# Reading an antibody interface on an acyl carrier protein

The target is an acyl carrier protein from Streptomycetaceae, one of a family of small helical proteins that carry growing acyl chains. The site is a largely helical surface where hydrophobic side chains lie among acidic ones.

Target sequence: MNSLYEPIKKCVVEHFNIPADVIHPDITLEDLGLDSLAVVELVCVLKDELGLRAPAGEELASLRNTFGQAVAVVERAQEATGTPVQPATGEPVPSA

The starting binder is an antibody Fv: VH: QVQLVQSGAEVKKPGESLKISCKGSGYTFTDYYIGWVRQKPGKGLEWVGIINPYNSQARYSPSFQGLVTFSADKSSSTAYLQWSSLQASDTAIYYCARIDIDLDYVALAVWGQGTTVTVSS VL: QSVLTQPPSASGTPGQRVTISCSGGSSISGIFGINWYQQLPATAPKLLIYNNNERPSGVSDRFSGSKSGTSASLAISGLQSVDEADYFCAAYDYRKKAFLFGGGTKLTVL

No binder here has been made or tested, so all structures and binding effects are predictions. Numbering is sequential along each chain. Binder residues are marked heavy or light, and unmarked residues belong to the target.

## The helical face

The first candidate carries light F32L, and its predicted affinity rises above that of the starting design. Light Phe32, in CDR-L1, rests on Val40 and Cys44, while the leucine touches only Cys44. The pose shifts, and heavy Arg59 gains a salt bridge to Asp35. A smaller hydrophobic side chain may let the binder settle differently. The edit is kept.

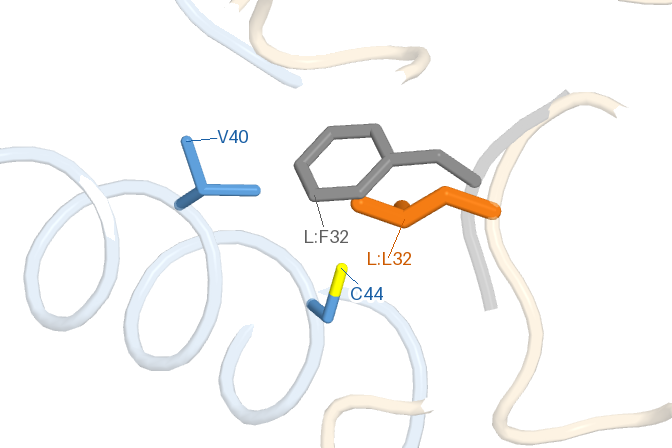
Light F32L beside Val40 and Cys44, with the old side chain gray, the new one orange and target residues blue. In every panel, a dashed line is a polar contact in that particular model; the text counts only contacts that most of the models share.

Swapping in heavy N55K/light Y92D is expected to give a far weaker binder than the best design so far. Heavy Asn55 has no steady contact, but light Tyr92, in CDR-L3, packs against Leu37 and Glu41 and hydrogen-bonds to the latter. No reliable pose emerges. Aspartate would remove the ring and set a negative charge near Glu41, a plausible but unisolated cause.

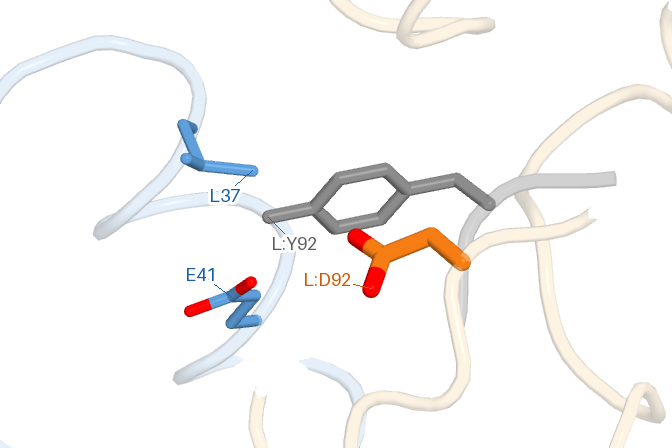
Light Y92D with Leu37 and Glu41.

Relative to the best design so far, light Y94F is predicted to bind better. This CDR-L3 ring still lies across Glu41, Cys44, Val45 and Asp48, but gives up its hydrogen bond to Asp48. Light Ile31 now reaches Cys44, Lys47 and Asp48, while heavy Arg59 loses Asp35 and Leu37. Packing appears to matter more here than the hydroxyl. The edit carries forward.

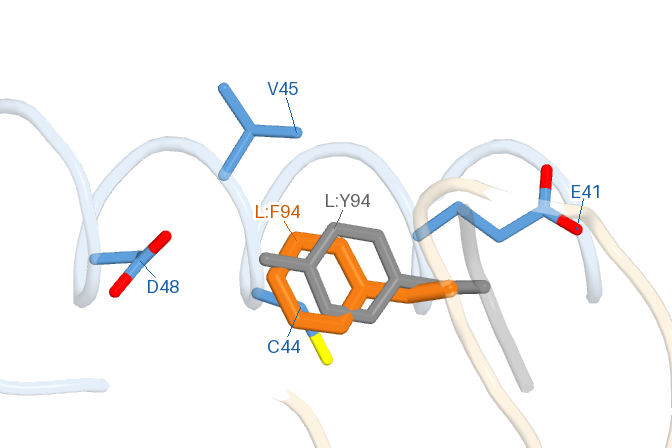
Light Y94F with Glu41, Cys44, Val45 and Asp48.

Modelling places heavy Y33R/light Y92D far below the best design so far. Heavy Tyr33, in CDR-H1, packs on Asp35 and Leu37 and hydrogen-bonds to Asp35 and the backbone of Ser36 and Leu37. Light Tyr92 is also removed, and again there is no dependable pose. Suspicion falls on the shared light Y92D, though it is never tried alone.

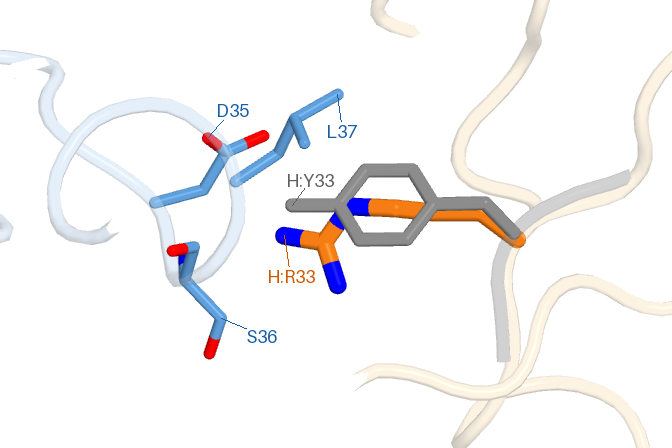
Heavy Y33R, overlaid on the earlier pose, with Asp35, Ser36 and Leu37.

## Around Val40 and Cys44

With heavy L103H, predicted affinity falls. Heavy Leu103, in CDR-H3, nestles among Val40, Val43, Pro55, Gly57, Leu60 and Leu63. Histidine retains only Gly57, and light Ile31 also loses its contacts. A polar ring seems poorly suited to this greasy patch.

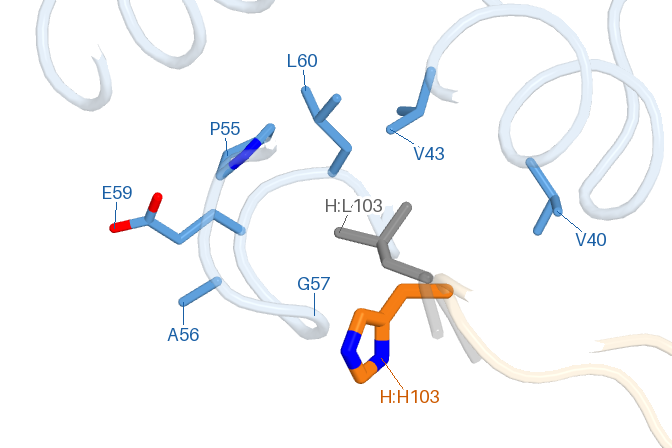
Heavy L103H near Val40, Val43, Pro55, Gly57 and Leu60.

Introducing heavy I101P/light I31P is predicted to weaken binding greatly. Heavy Ile101 covers Leu37 and Val40, while light Ile31 meets Cys44, Lys47 and Asp48. The candidate has no trustworthy pose. Proline shortens each side chain's reach and constrains the backbone, so either loop could be responsible.

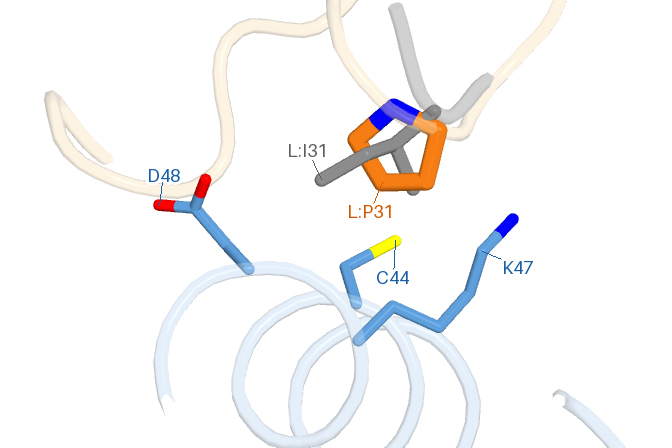
Light I31P, overlaid on the earlier pose, with Cys44, Lys47 and Asp48.

## The acidic edges

Against the best design so far, heavy Q57K/light I31F/light K97R is expected to bind more tightly. Light Arg97, in CDR-L3, packs on His15, Phe16 and Glu41 and forms a salt bridge with Glu41. The lysine it replaces only packs on Glu41 and hydrogen-bonds to the His15 backbone, which light Phe94 now bonds to instead. Light Phe31 keeps the isoleucine's partners, and heavy Lys57 loses the glutamine's faint touch on Asp35. The salt bridge is an attractive explanation, but no edit is isolated. All three are kept.

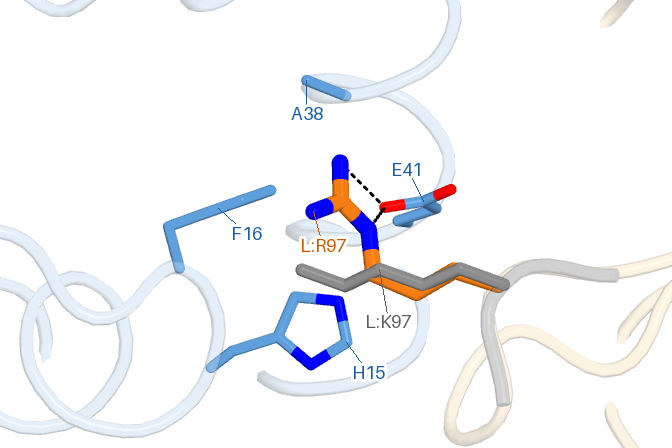
Light K97R with His15, Phe16, Ala38 and Glu41.

The calculation ranks heavy Y33P/light E54Q above the best design so far. Proline gives up the tyrosine's hydrogen bond to Asp35 and its packing on Asp35 and Leu37. Light position 54, in CDR-L2, has no steady contact before or after. Heavy Tyr54 gains a hydrogen bond to Glu30, and light Phe94 loses its bond to His15. These contacts do not clearly explain the gain, although shedding a negative charge may suit an acidic target. Both edits carry forward.

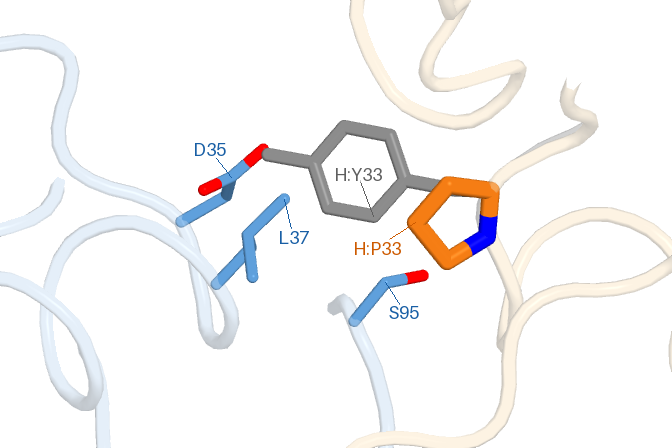
Heavy Y33P with Asp35, Leu37 and Ser95.

## The loops facing the target's tail

For heavy P33S/heavy D100Y/light L32F, predicted affinity drops sharply. Heavy Tyr100, unlike the aspartate, packs on Glu91, Pro92 and Val93 in the C-terminal tail and hydrogen-bonds to the Glu91 backbone. The pose shifts, and heavy Ala109 meets Pro94. Heavy position 33 stays out of contact, while light Phe32 touches Val40 and Cys44, as the leucine by now does. Added contacts evidently need not help, and no single edit can be blamed.

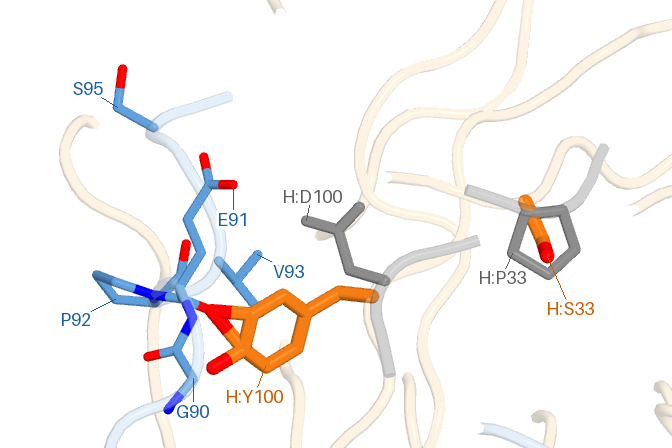
Heavy D100Y and heavy P33S with Glu91, Pro92, Val93 and Ser95.

Swapping in heavy Y105N is expected to leave an about equally good binder. Neither side chain at this CDR-H3 position holds a steady contact, which probably explains the indifference. The edit is not kept.

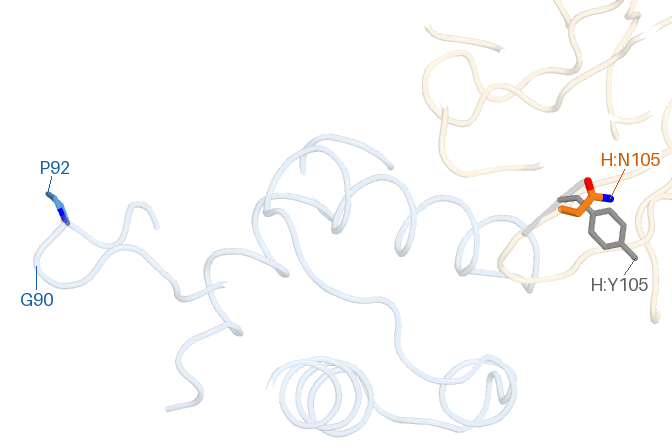
Heavy Y105N with Gly90 and Pro92.

Compared with the best design so far, heavy T30S/heavy D104E/light L32S is predicted to bind far worse. Heavy position 30 loses a marginal touch on Ala96, and heavy position 104 remains out of contact. Light Ser32 abandons Val40 and Cys44. As the pose shifts, light Phe94 reaches Val40, but light Phe31 loses all its partners. Lost hydrophobic packing in CDR-L1 is the likeliest cause, though the edits are not separated.

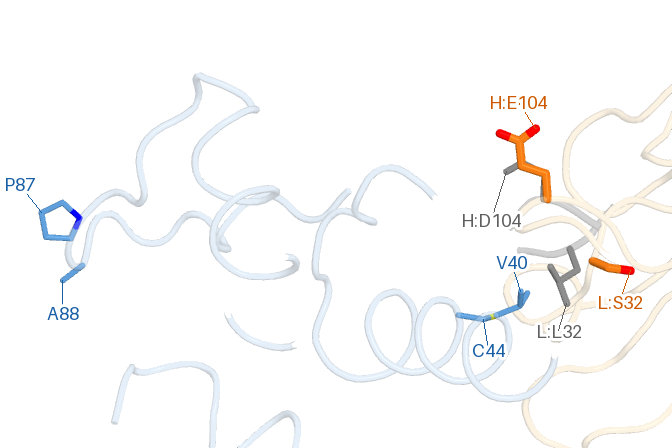
Light L32S and heavy D104E with Val40, Cys44, Pro87 and Ala88.

Modelling puts heavy D102E roughly level with the best design so far, which stays in place. The CDR-H3 aspartate only grazes Val40 and the tail, and glutamate grazes Val40 alone. The charge is unchanged, and little seems to depend on these contacts.

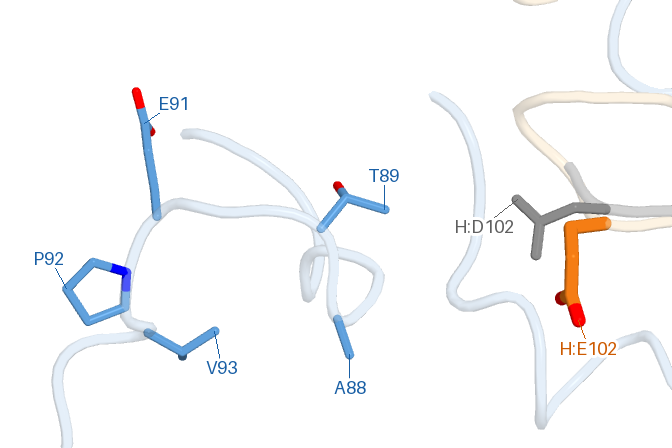
Heavy D102E with Glu91, Pro92 and Val93.

## Glu41 and the rim

The candidate with light R97Y has much lower predicted affinity. Tyrosine packs on Leu37, Ala38 and Glu41, but trades the salt bridge for a hydrogen bond and leaves His15 and Phe16. In the shifted pose, heavy Pro33 and heavy Ile50 reach Leu37, and heavy Asn55 bonds to Asp35. However, heavy Arg59 loses its own Glu41 salt bridge, heavy Ile101 leaves Val40 and heavy Val106 leaves Leu37. The arginine appears to help anchor the whole arrangement.

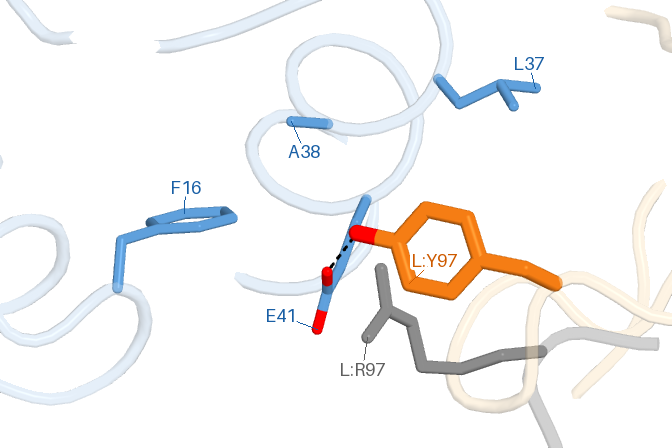
Light R97Y with Phe16, Leu37, Ala38 and Glu41.

Introducing heavy D31S is expected to leave binding about the same. The CDR-H1 aspartate merely brushes Ser95 and Ala96, and serine makes no steady contact, so there seems little to lose. The edit is set aside.

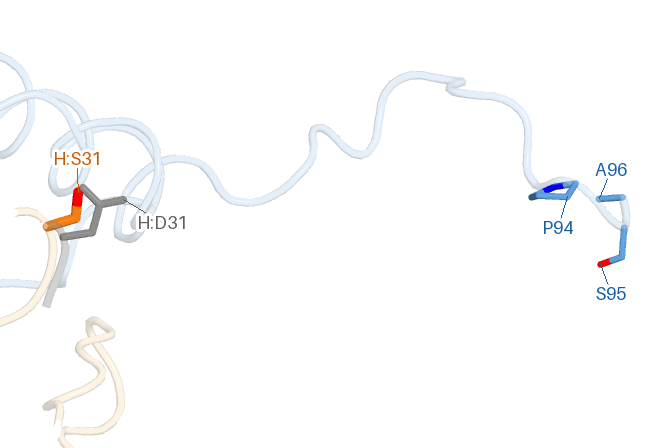
Heavy D31S with Pro94, Ser95 and Ala96.

Relative to the best design so far, heavy Y32W is predicted to bind about as well. The CDR-H1 tyrosine has no steady partner, and the larger tryptophan only skims Val93, apparently too little to matter. It is not adopted.

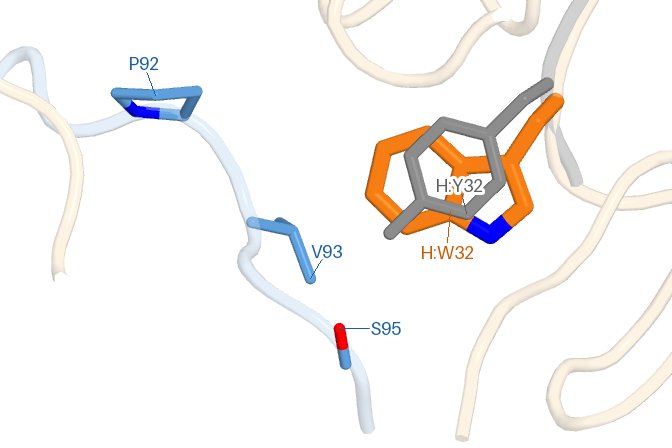
Heavy Y32W with Pro92, Val93 and Ser95.

The calculation places light R97N far below the best design so far. Asparagine hydrogen-bonds to Glu41, but the salt bridge and the packing on His15 and Phe16 disappear, and the pose shifts. Two neutral replacements now suggest that a hydrogen bond cannot stand in for arginine's charge and reach.

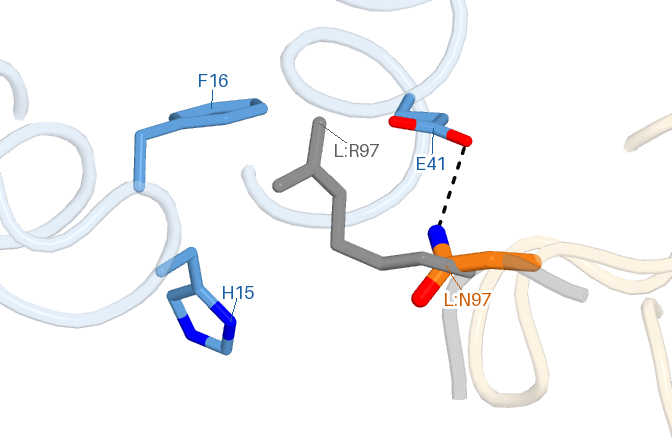
Light R97N with His15, Phe16 and Glu41.

With heavy Y54V/light R95N, predicted affinity falls steeply. Heavy Val54, in CDR-H2, loses the tyrosine's hydrogen bond to Glu30 and its packing on Ala96. Light Asn95, in CDR-L3, loses the arginine's salt bridge to Asp48. The pose shifts, heavy Leu103 reaches Pro55, and light Arg97 exchanges packing on His15 for a backbone hydrogen bond. Either lost link to an acidic residue could explain the drop.

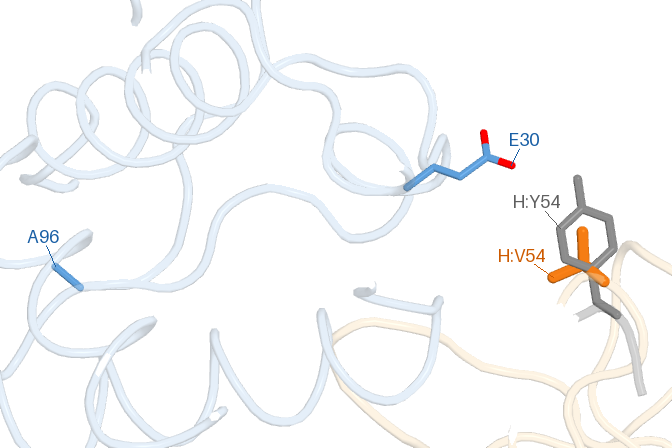
Heavy Y54V with Glu30 and Ala96.

## What the target asks of a binder

The best design overall combines heavy Y33P/Q57K with light I31F/F32L/E54Q/Y94F/K97R. It has a confidently modelled interface and is predicted to bind far better than the start.

Final sequence: VH: QVQLVQSGAEVKKPGESLKISCKGSGYTFTDYPIGWVRQKPGKGLEWVGIINPYNSKARYSPSFQGLVTFSADKSSSTAYLQWSSLQASDTAIYYCARIDIDLDYVALAVWGQGTTVTVSS VL: QSVLTQPPSASGTPGQRVTISCSGGSSISGFLGINWYQQLPATAPKLLIYNNNQRPSGVSDRFSGSKSGTSASLAISGLQSVDEADYFCAAYDFRKRAFLFGGGTKLTVL

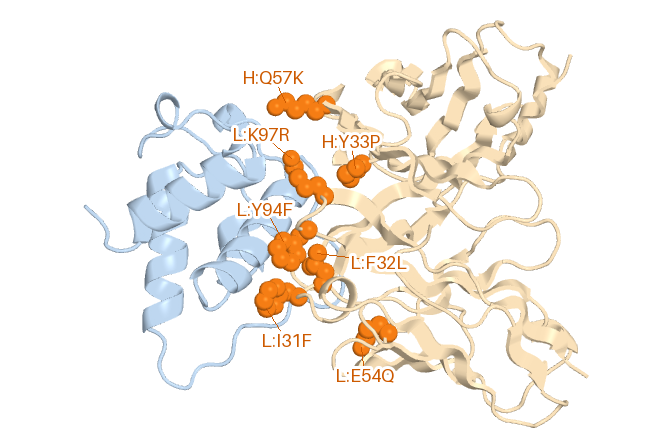
The final complex, with the target pale blue, the binder pale orange and the changed side chains as orange spheres.

The predictions favor hydrophobic cover along the target's helix: heavy Ile101, Leu103 and Val106 over the stretch from Leu37 to Val43, and light Phe31, Leu32 and Phe94 around Cys44. When changed alone, light position 32 prefers leucine to phenylalanine, and light position 94 prefers phenylalanine to tyrosine.

They also favor positive charges and hydrogen-bond donors facing the acidic residues. Light Arg97 has the clearest support, meeting Glu41 alongside heavy Arg59 and light Tyr92. Light Arg95 pairs with Asp48, heavy Asn52 with Asp35 and heavy Tyr54 with Glu30, though their separate contributions are untested.

The predictions argue against histidine at heavy position 103 and neutral replacements for light Arg97. Less certainly, they discourage aspartate at light position 92, serine at light position 32 and proline at heavy position 101 or light position 31. Single edits facing the target's tail make little predicted difference, so the helical face and its acidic border deserve the most attention.